# Building a Minibinder Interface Against MraZ

The target is the transcriptional regulator MraZ from Novosphingobium.

Target sequence: MTGFPVIYMGQGFSPKGDKERFVLPADIRKIVSEASGNLTEMLVAKHEEWDCLIACGTSYSQQLADEIRAEHAAAMANGLPSQRSKRALLFGSLVKVNFDGSGRFILPQHLKQQARISDSIYIHGTLDYFTIWSPDVLNEQTGPEWIGPQASCASFAATGGGRGRK

Starting binder, the first reference: MTVYERMLERLEDQPPEDVEYFREAVAAIAEDEGISPDEALLALLKDPNFPQIMGGESAEYIEELKPEYVEELERKFAAQ

Predicted starting complex, target first:
């Protein structure tokens, strides 16, 4: 799909492995690598609204910049306050995180601290990007929209994350 | 013996947790892609990020061995 939006579908669970490594589920790994020019790298930052991380392929940075600019232009055209400065801080917070061919990666310490990640992560495809959660933080969310992701996390954790081991 | 098994033997004196990481990484790639252990090994060895993610003296030793095994694997697969 040349020039098409990248769509992240899938879920996974990874306990923390030796040397602080986590593992991407295979379908997310393949999507994010494709979105990164077939390189094994991704962009990661603290999510703007939730106590989780946002992650995406490196091609998303241009898409995000275009979205921020379009939102600004639409706000100006309609006499509305712009969110450009706030959204630009998210853009500037993206950190490149490498992973190996098996999907293993190490999160920067400041990102783990911001998302309160310690001994495991839950990964959830979220349309234009994916999210990386501490299961404990995910379970703190309230409201009916969270029941599904919370049940998915519990299910994947109970199966040992499938093949997504240390 | 596969090329993978011979390379694994070269690692037998490395810390067990590092040998296990290497073995698990090859197995994961092989399973995810539906390919042989030798094909998965070649993919892992050509991955520029693998040394940094593995880290430590074992990763350095694997990097020293890499040219020998990559060359052998590339010859093997070029004949197919």
């Amino acid at each position: 799909m040349t020039g098409f939006p990248v769509i992240y579908m899938g879920q996974g669970f990874s306990p923390k492995g030796d040397k602080e490594r986590f593992v991407l589920p295979a379908d997310i790994r393949k999507i994010v690598s494709e979105a990164s020019g077939n390189l094994t790298e991704m962009l990661v930052a603290k999510h703007e609204e939730w106590d989780c991380l946002i992650a995406c392929g490196t091609s998303y940075s241009q898409q995000l910049a275009d979205e921020i600019r379009a939102e600004h232009a639409a706000a100006m055209a309609n006499g509305l306050p712009s969110q450009r400065s706030k959204r630009a801080l998210l853009f500037g917070s993206l950190v490149k995180v490498n992973f190996d061919g098996s999907g293993r990666f190490i999160l920067p310490q400041h990102l783990k601290q911001q998302a309160r990640i310690s001994d495991s992560i839950y990964i959830h495809g979220t349309l234009d990007y994916f999210t990386i959660w501490s299961p404990d933080v995910l379970n703190e969310q309230t409201g009916p929209e969270w029941i599904g992701p919370q049940a998915s996390c519990a299910s994947f954790a109970a199966t040992g994350g499938g093949r997504g081991r240390k | 013996m596969t090329v993978y098994e011979r390379m694994l033997e070269r690692l037998e004196d490395q810390p067990p947790e590092d040998v296990e990481y290497f073995r698990e990484a090859v197995a994961a790639i092989a399973e995810d892609e539906g390919i042989s252990p030798d094909e998965a090994l070649l993919a892992l060895l050509k991955d520029p990020n693998f040394p940094q993610i593995m880290g430590g003296e074992s990763a350095e030793y694997i990097e020293e061995l890499k040219p020998e095994y990559v060359e052998e694997l590339e010859r093997k697969f070029a004949a197919q």

Every structure and every binding outcome below comes out of computation; none of it has been measured at the bench.

## Helix 2 and the loop before helix 4

As for Q14A, E33D and P48E made together, the binder is predicted to end up binding worse, so the reference stays as it was. In the reference, the binder's Glu33 on helix 2 forms a salt bridge with target Arg29. As Asp33 it pairs instead with target Arg21 and Arg104, and the binder sits in a different pose. Binder loop residue 48 goes from no steady contact as Pro to packing on target Pro15 as Glu, while residue 14 has no steady contact either way. The shifted pose may account for the loss, but the three mutations cannot be separated here.

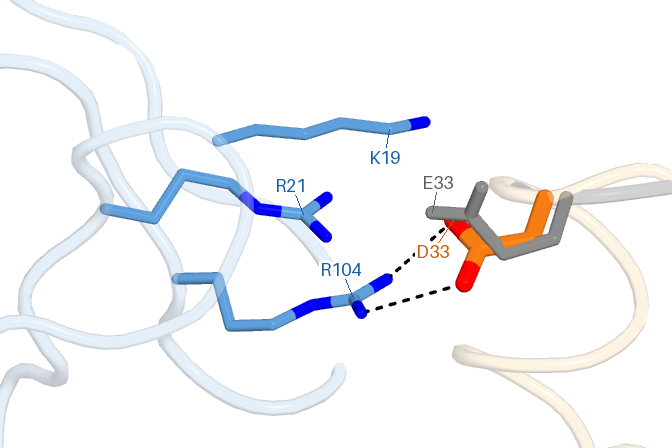
Close-up of E33D near target Lys19, Arg21 and Arg104, with the old side chain in gray, the new one in orange and the target's residues in blue. Dashes in these pictures mark polar contacts in a single prediction; the text counts only contacts that most of the models share.

The next mutant carries N49F and F50L, and its predicted binding call is a large weakening relative to the reference, which is kept. Both residues sit on the binder's helix 4. Asn49 uses its side chain to hydrogen-bond to target Thr40 and to the backbone of target Thr40 and Phe99, and it rests against target Asn98. Phe50 packs on target Asp100. The model gives no reliable placement for the mutant, so its new contacts are unknown. A likely contributor is that Phe cannot replace the hydrogen bonds of the Asn side chain.

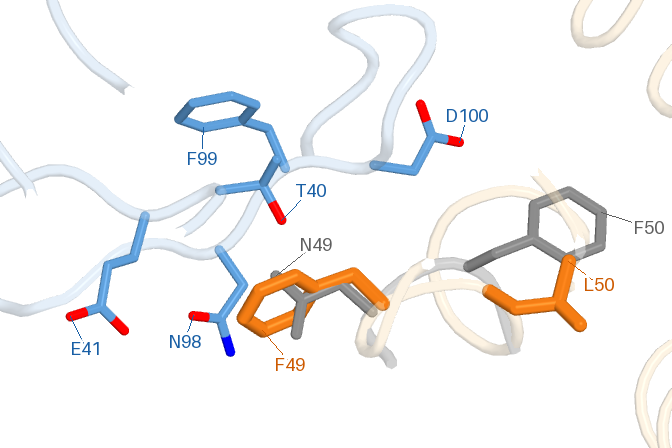
Close-up of N49F and F50L, laid onto the earlier pose, with target Thr40, Glu41, Asn98, Phe99 and Asp100.

Binding to the target is examined next for the mutant with E17Q, D32E and D47E, and the predicted result is a large loss relative to the reference, which stands. On helix 2, the binder's Glu17 only brushes target Asp18, while Asp32 forms a salt bridge with target Arg29 and a backbone hydrogen bond to target Lys30. In the loop, the side chain of Asp47 hydrogen-bonds to target Thr40 and to the backbone of target Gly101, and packs on target Asp100 despite the like charge. The mutant's pose cannot be trusted in detail. Glu keeps the charge of Asp but is longer, and that extra length may fit poorly at 32, at 47 or at both.

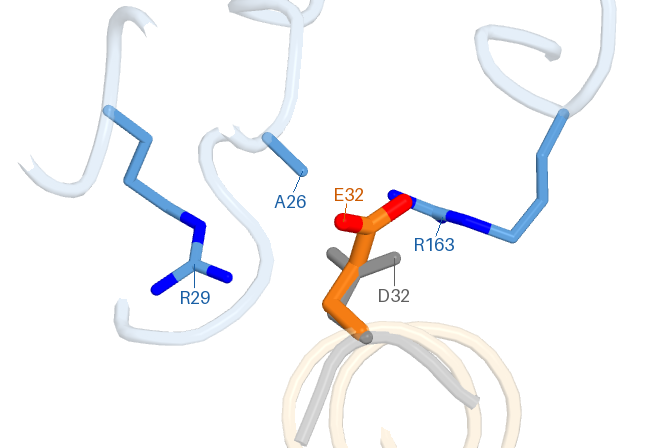
Close-up of D32E, laid onto the earlier pose, with target Ala26, Arg29 and Arg163.

## Helix 4 and its neighbors

With P48E, F50Y and M54I, the binder is predicted to bind the target far less tightly, and the reference does not change. Pro48 has no steady contact to lose, whereas Phe50 packs on target Asp100. Met54, on helix 4, hydrogen-bonds through its backbone to target Lys19 and Arg21. No dependable pose is available for the mutant. Since the contacts of Met54 run through the backbone, changing its side chain does not plainly remove them, and the contacts leave the size of this loss unexplained.

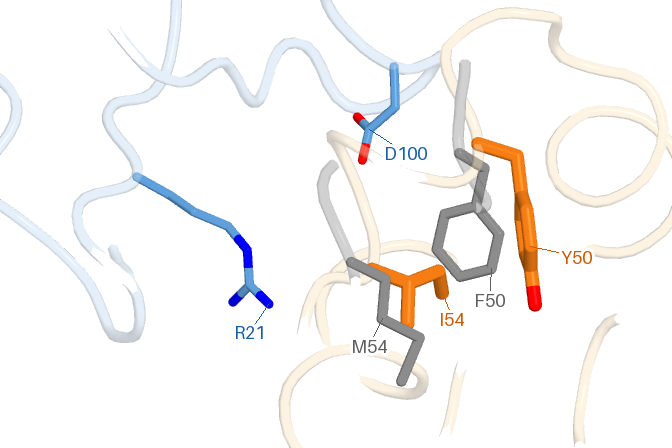
Close-up of M54I and F50Y, laid onto the earlier pose, with target Arg21 and Asp100.

Consider P48E together with I62M, a pair predicted to worsen binding; neither mutation is kept. The binder's Glu48 now packs on target Pro15, where Pro48 made no steady contact. Residue 62, on helix 5, touches nothing steadily as Ile or as Met. The pose differs from the reference, as it does in the first mutant, which also carries P48E. A new contact has appeared and yet the prediction falls, so contacts at the mutated positions do not explain this result.

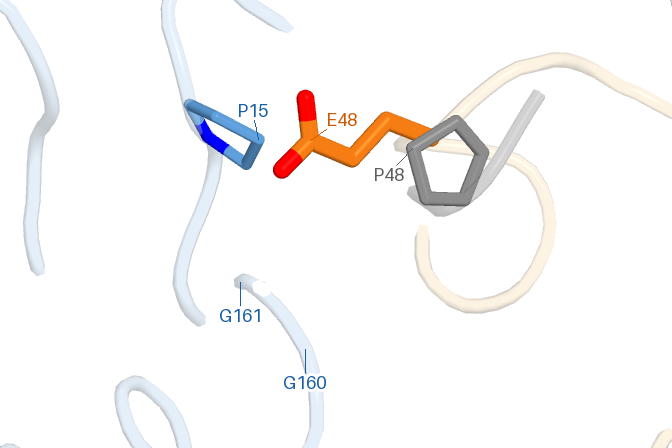
Close-up of P48E with target Pro15, Gly160 and Gly161.

In the presence of D18F, E33Y and F50L, predicted binding to the target appears greatly diminished, and the reference holds. Two of these mutations replace acids on the binder's helix 2: Asp18, which forms a salt bridge with target Lys19, and Glu33, which forms one with target Arg29. The third trims Phe50, which packs on target Asp100. The mutant has no trustworthy pose. Neither Phe nor Tyr carries the negative charge that pairs with these basic residues, which probably contributes to the loss.

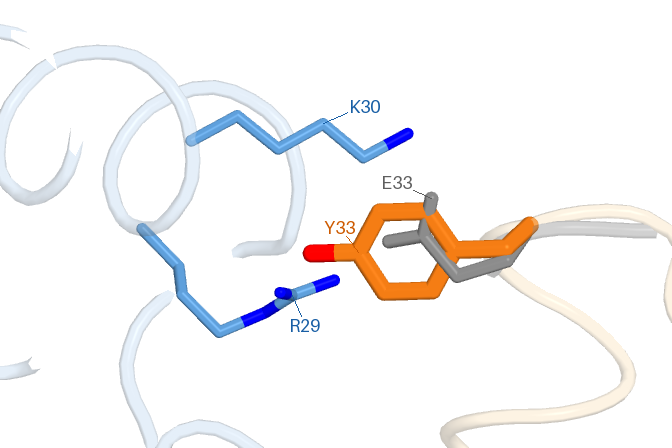
Close-up of E33Y, laid onto the earlier pose, with target Arg29 and Lys30.

As for D18N with M54H, the binder is predicted to end up binding far worse, so both mutations are dropped. This time the pose can be read. The binder's Asn18 hydrogen-bonds to target Lys19 where Asp18 had a salt bridge. His54 keeps the backbone hydrogen bond to target Arg21 but loses the one to target Lys19, and the binder's Gly55 loses its own backbone hydrogen bond to that same lysine. The neutral Asn probably holds the positively charged Lys19 less firmly than Asp does.

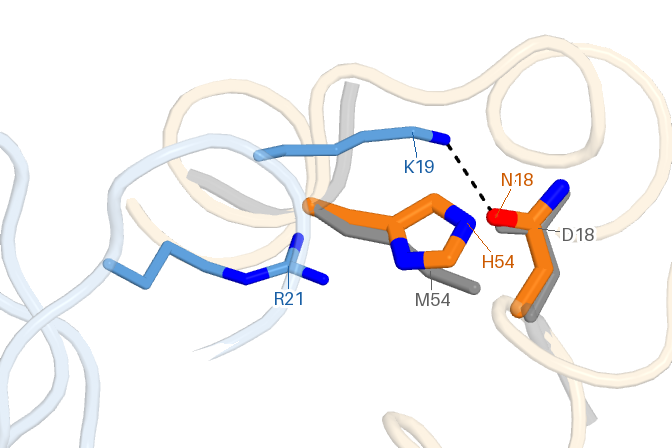
Close-up of M54H and D18N with target Lys19 and Arg21.

For the mutant with D32A and I53Q, the predicted binding call is again a large weakening, and the reference remains. Asp32 brings its salt bridge with target Arg29 and its backbone hydrogen bond to target Lys30. The binder's Ile53, on helix 4, packs on target Arg21, Phe99, Asp100, Arg104 and Phe105, and its backbone hydrogen-bonds to Arg21. No reliable pose emerges for the mutant. Ala has no charge to offer Arg29, and Gln puts a polar group where a greasy side chain was packed; either change could hurt.

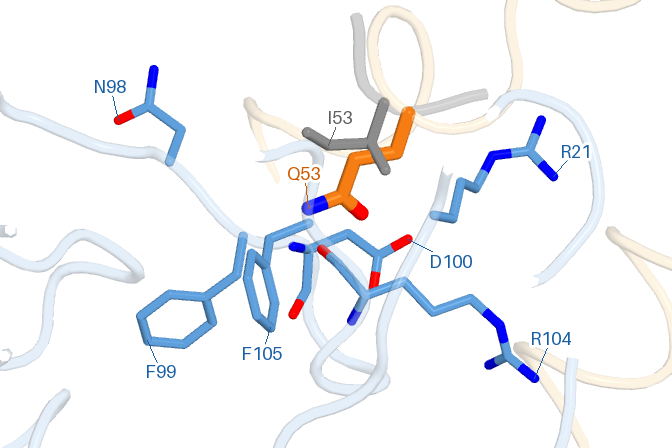
Close-up of I53Q, laid onto the earlier pose, with target Arg21, Asn98, Phe99, Asp100, Arg104 and Phe105.

## The target-facing side of helix 2

Binding is examined here for Y21E, A25G and D32E, all on the binder's helix 2, and the predicted result is a large loss relative to the reference, which is retained. Tyr21 packs on target Arg21 and Arg104 and hydrogen-bonds to target Asp100. Ala25 makes only light contact with target Ser102 and Arg104, and Asp32 plays the role already described. The mutant's interface cannot be read with confidence. Glu at 21 gives up the aromatic ring and brings a negative charge near Asp100, a plausible source of repulsion.

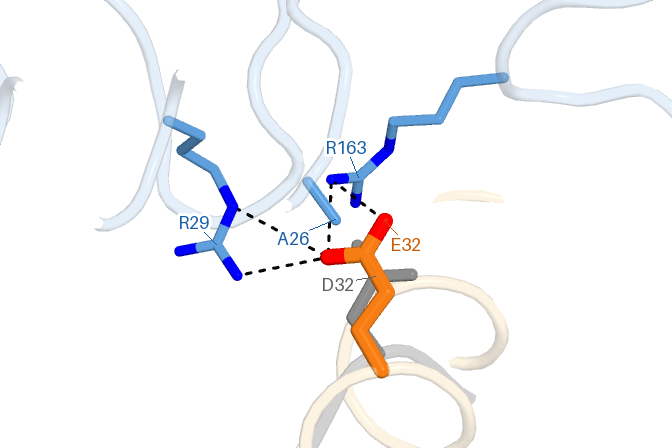
Close-up of D32E with target Ala26, Arg29 and Arg163.

With D32E and F50Y, the binder is predicted to bind the target far less tightly, and the reference is unchanged. Both mutations look mild: Asp to Glu keeps the charge that pairs with target Arg29, and Phe to Tyr keeps the ring that packs on target Asp100. Even so, the model finds no dependable pose. The longer acid or the added hydroxyl may be poorly accommodated, though this pair does not show which matters.

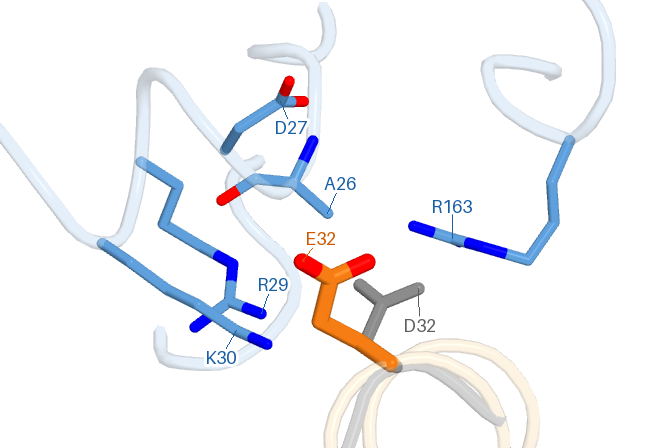
Close-up of D32E, laid onto the earlier pose, with target Ala26, Asp27, Arg29, Lys30 and Arg163.

Consider E17D, I29V and D47Y, which together are predicted to worsen binding, leaving the reference in place. The binder's Asp17 sits near the like charge of target Asp18. Val29 packs on target Ser102 only, where Ile29 also reached target Gly101. Tyr47 packs on target Thr40 and Gly101 but lacks the hydrogen bonds that Asp47 made. Elsewhere, the binder's Leu44 gains packing on target Gly101 and Asn49 on target Phe99, while Ile53 loses target Phe105 and Gly55 loses its hydrogen bond to target Lys19. The missing hydrogen bonds at 47 may outweigh the added packing.

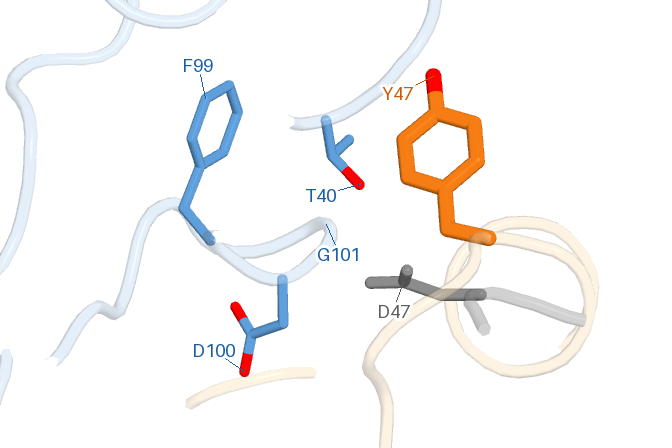
Close-up of D47Y with target Thr40, Phe99, Asp100 and Gly101.

In the presence of E31R, D32A and F50Y, predicted binding appears greatly diminished, and none of the three is carried forward. The binder's Glu31 has no steady contact in the reference, unlike its neighbor Asp32 and unlike Phe50, which packs on target Asp100. The mutant's pose is unreliable. Together, E31R and D32A remove two negative charges from the binder and add a positive one close to a basic stretch of the target, which probably disfavors binding.

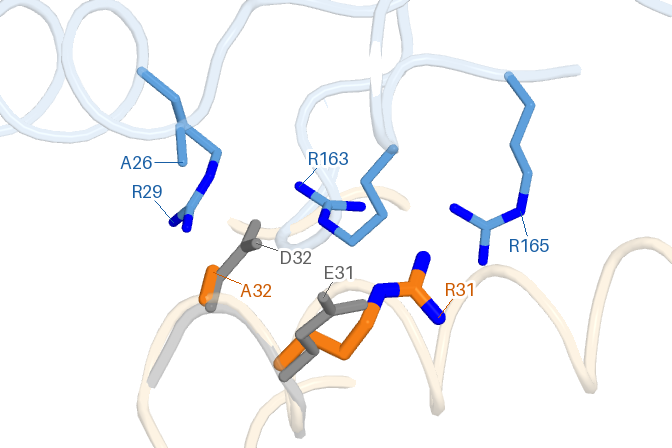
Close-up of D32A and E31R, laid onto the earlier pose, with target Ala26, Arg29, Arg163 and Arg165.

## The end of helix 2 and the start of helix 4

As for Q14A, E33D and P51K, the binder is predicted to end up binding better, and this mutant becomes the new reference. The binder's Asp33 now forms salt bridges with both target Arg29 and target Lys30, where Glu33 paired with Arg29 alone. Residues 14 and 51 have no steady target contact before or after. Elsewhere, the binder's Gln52 gains a hydrogen bond to target Asn98. The second charge pair at 33 may help, yet E33D also appears in the first mutant, which loses, so its benefit seems to depend on what accompanies it.

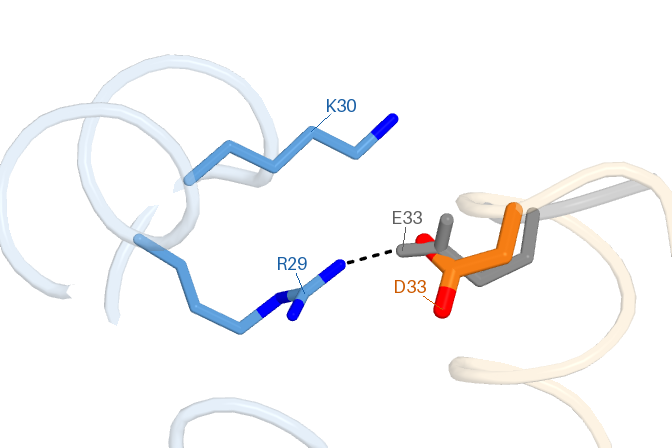
Close-up of E33D with target Arg29 and Lys30.

P48E and I62M return as a pair, now on the new reference, and the predicted binding call is an improvement; both are carried forward. The binder's Pro48 had only grazed target Thr40, and Glu48 makes no steady contact. Residue 62 again touches nothing steadily. Elsewhere, the binder's Glu17 now packs on target Asp18 and Leu44 on target Asp100. The same pair loses on the starting design, so the background matters, and these contacts do not clearly explain why.

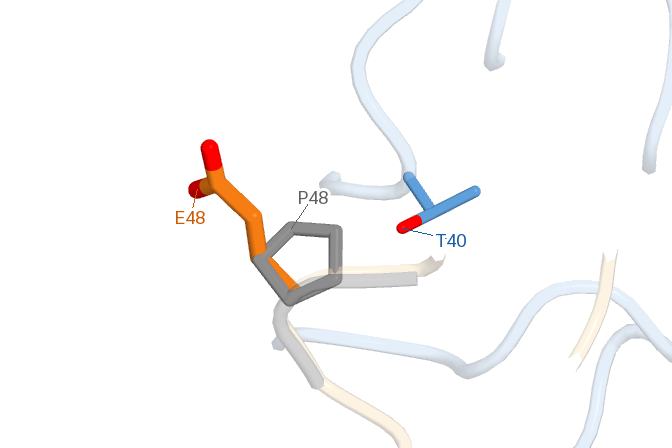
Close-up of P48E with target Thr40.

## The center and edges of helix 2

Binding is examined next for E24K, I29W and D47Q, and the predicted result is a large loss relative to the reference, which stays. The binder's Glu24 lightly touches target Arg104 and Lys166, Ile29 packs on target Gly101 and Ser102, and Asp47 hydrogen-bonds to target Thr40 and packs on Thr40, Asp100 and Gly101. The mutant has no reliable pose. Lys at 24 would place a positive charge near two others, and the much larger Trp may not fit at 29.

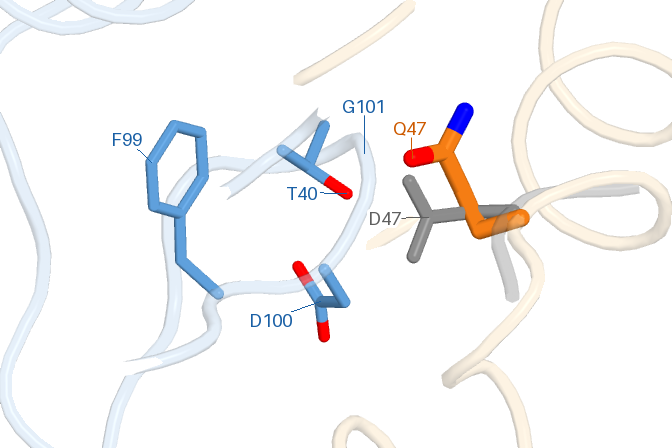
Close-up of D47Q, laid onto the earlier pose, with target Thr40, Phe99, Asp100 and Gly101.

With I29S, E31D and D33Y, the binder is predicted to bind the target far less tightly, so the reference is kept. Ser29 barely reaches target Gly101 and Ser102, Asp31 lightly touches target Arg165, and Tyr33 packs on target Lys30 without either salt bridge of Asp33. Elsewhere, the binder's Leu44 moves its packing from target Asp100 to Gly101, Asn49 gains packing on target Phe99 and Asp100, and Asp47 loses both its hydrogen bond to and its packing on target Thr40. Lost charge pairing at 33 and lost greasy surface at 29 are both plausible causes.

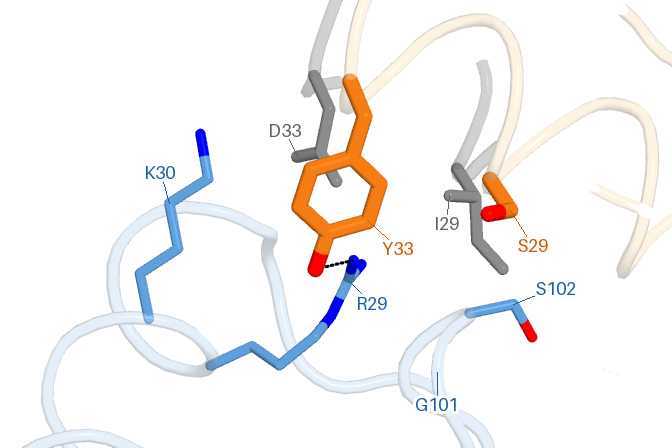
Close-up of D33Y and I29S with target Arg29, Lys30, Gly101 and Ser102.

Consider E24Q, I29Q and D33Q, which together are predicted to worsen binding by a large margin; the reference is not replaced. Gln24 keeps a faint touch on target Arg104 but not Lys166. Gln29 still packs on target Gly101 and Ser102 and adds a side-chain hydrogen bond to the backbone of Ser102. Gln33 makes no steady contact. Elsewhere, the binder's Asp18 gains a salt bridge with target Arg21 and Asn49 gains packing on target Phe99 and Asp100, but Asp32 loses its packing on target Ala26 and its backbone hydrogen bond to target Lys30, and Asp47 loses its hydrogen bond to target Thr40. Losing the charge at 33 is a likely contributor.

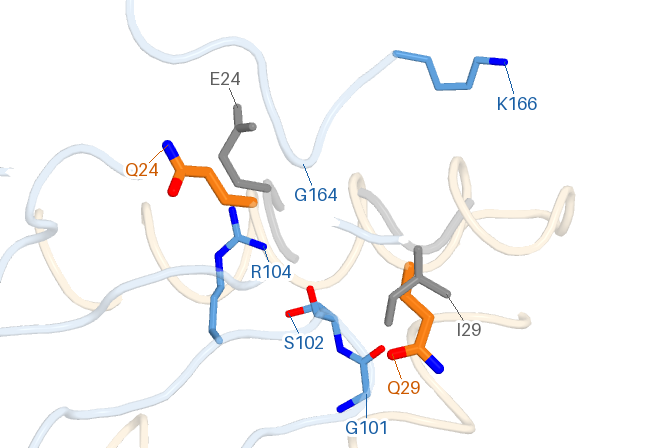
Close-up of I29Q and E24Q with target Gly101, Ser102, Arg104, Gly164 and Lys166.

## The assembled interface

The best design overall is the last reference, which carries Q14A, E33D, P48E, P51K and I62M. It is predicted to bind far better than the starting binder.

Final binder: MTVYERMLERLEDAPPEDVEYFREAVAAIAEDDGISPDEALLALLKDENFKQIMGGESAEYMEELKPEYVEELERKFAAQ

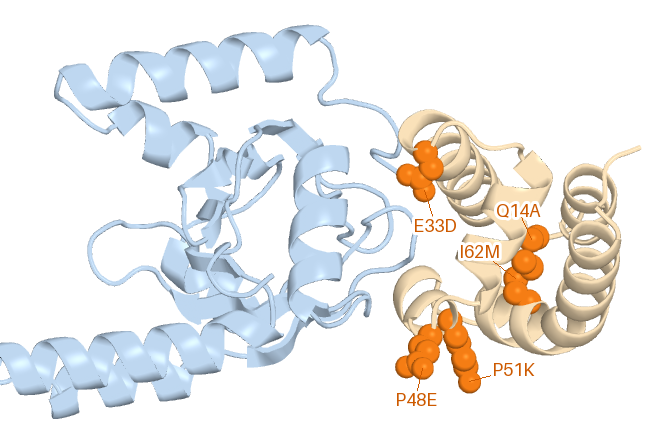
The whole final complex, with the target in pale blue, the binder in pale orange, and the side chains that differ from the start as orange spheres.

## What this target wants from a binder

The predictions favor acids on helix 2 facing the target's basic residues. Asp18 pairs with target Lys19, and Asp33 with target Arg29 and Lys30; every neutral replacement tried at either position belongs to a mutant with a large loss. Asp32 appears to want to stay Asp, since both Glu and Ala there accompany large losses. A positive charge at 24 or 31 looks unwise.

Between these acids, the predictions favor Tyr21, which meets target Arg21, Arg104 and Asp100, and a medium-sized greasy residue at 29 against target Gly101 and Ser102. Val, Trp, Ser and Gln at 29 all occur in losing mutants.

Around helix 4, Asp47 and Asn49 supply side-chain hydrogen bonds near target Thr40, and no substitute tried at either position is in a winning mutant. Ile53 offers a greasy surface to target Phe99, Asp100 and Arg104, while Met54 and Gly55 hold target Lys19 and Arg21 through their backbones. Phe50 is also best left alone on present evidence.

Every mutant combines mutations, so these are leanings rather than isolated effects. E33D and P48E each appear in both losing and winning mutants, a reminder to judge a mutation again whenever its background changes.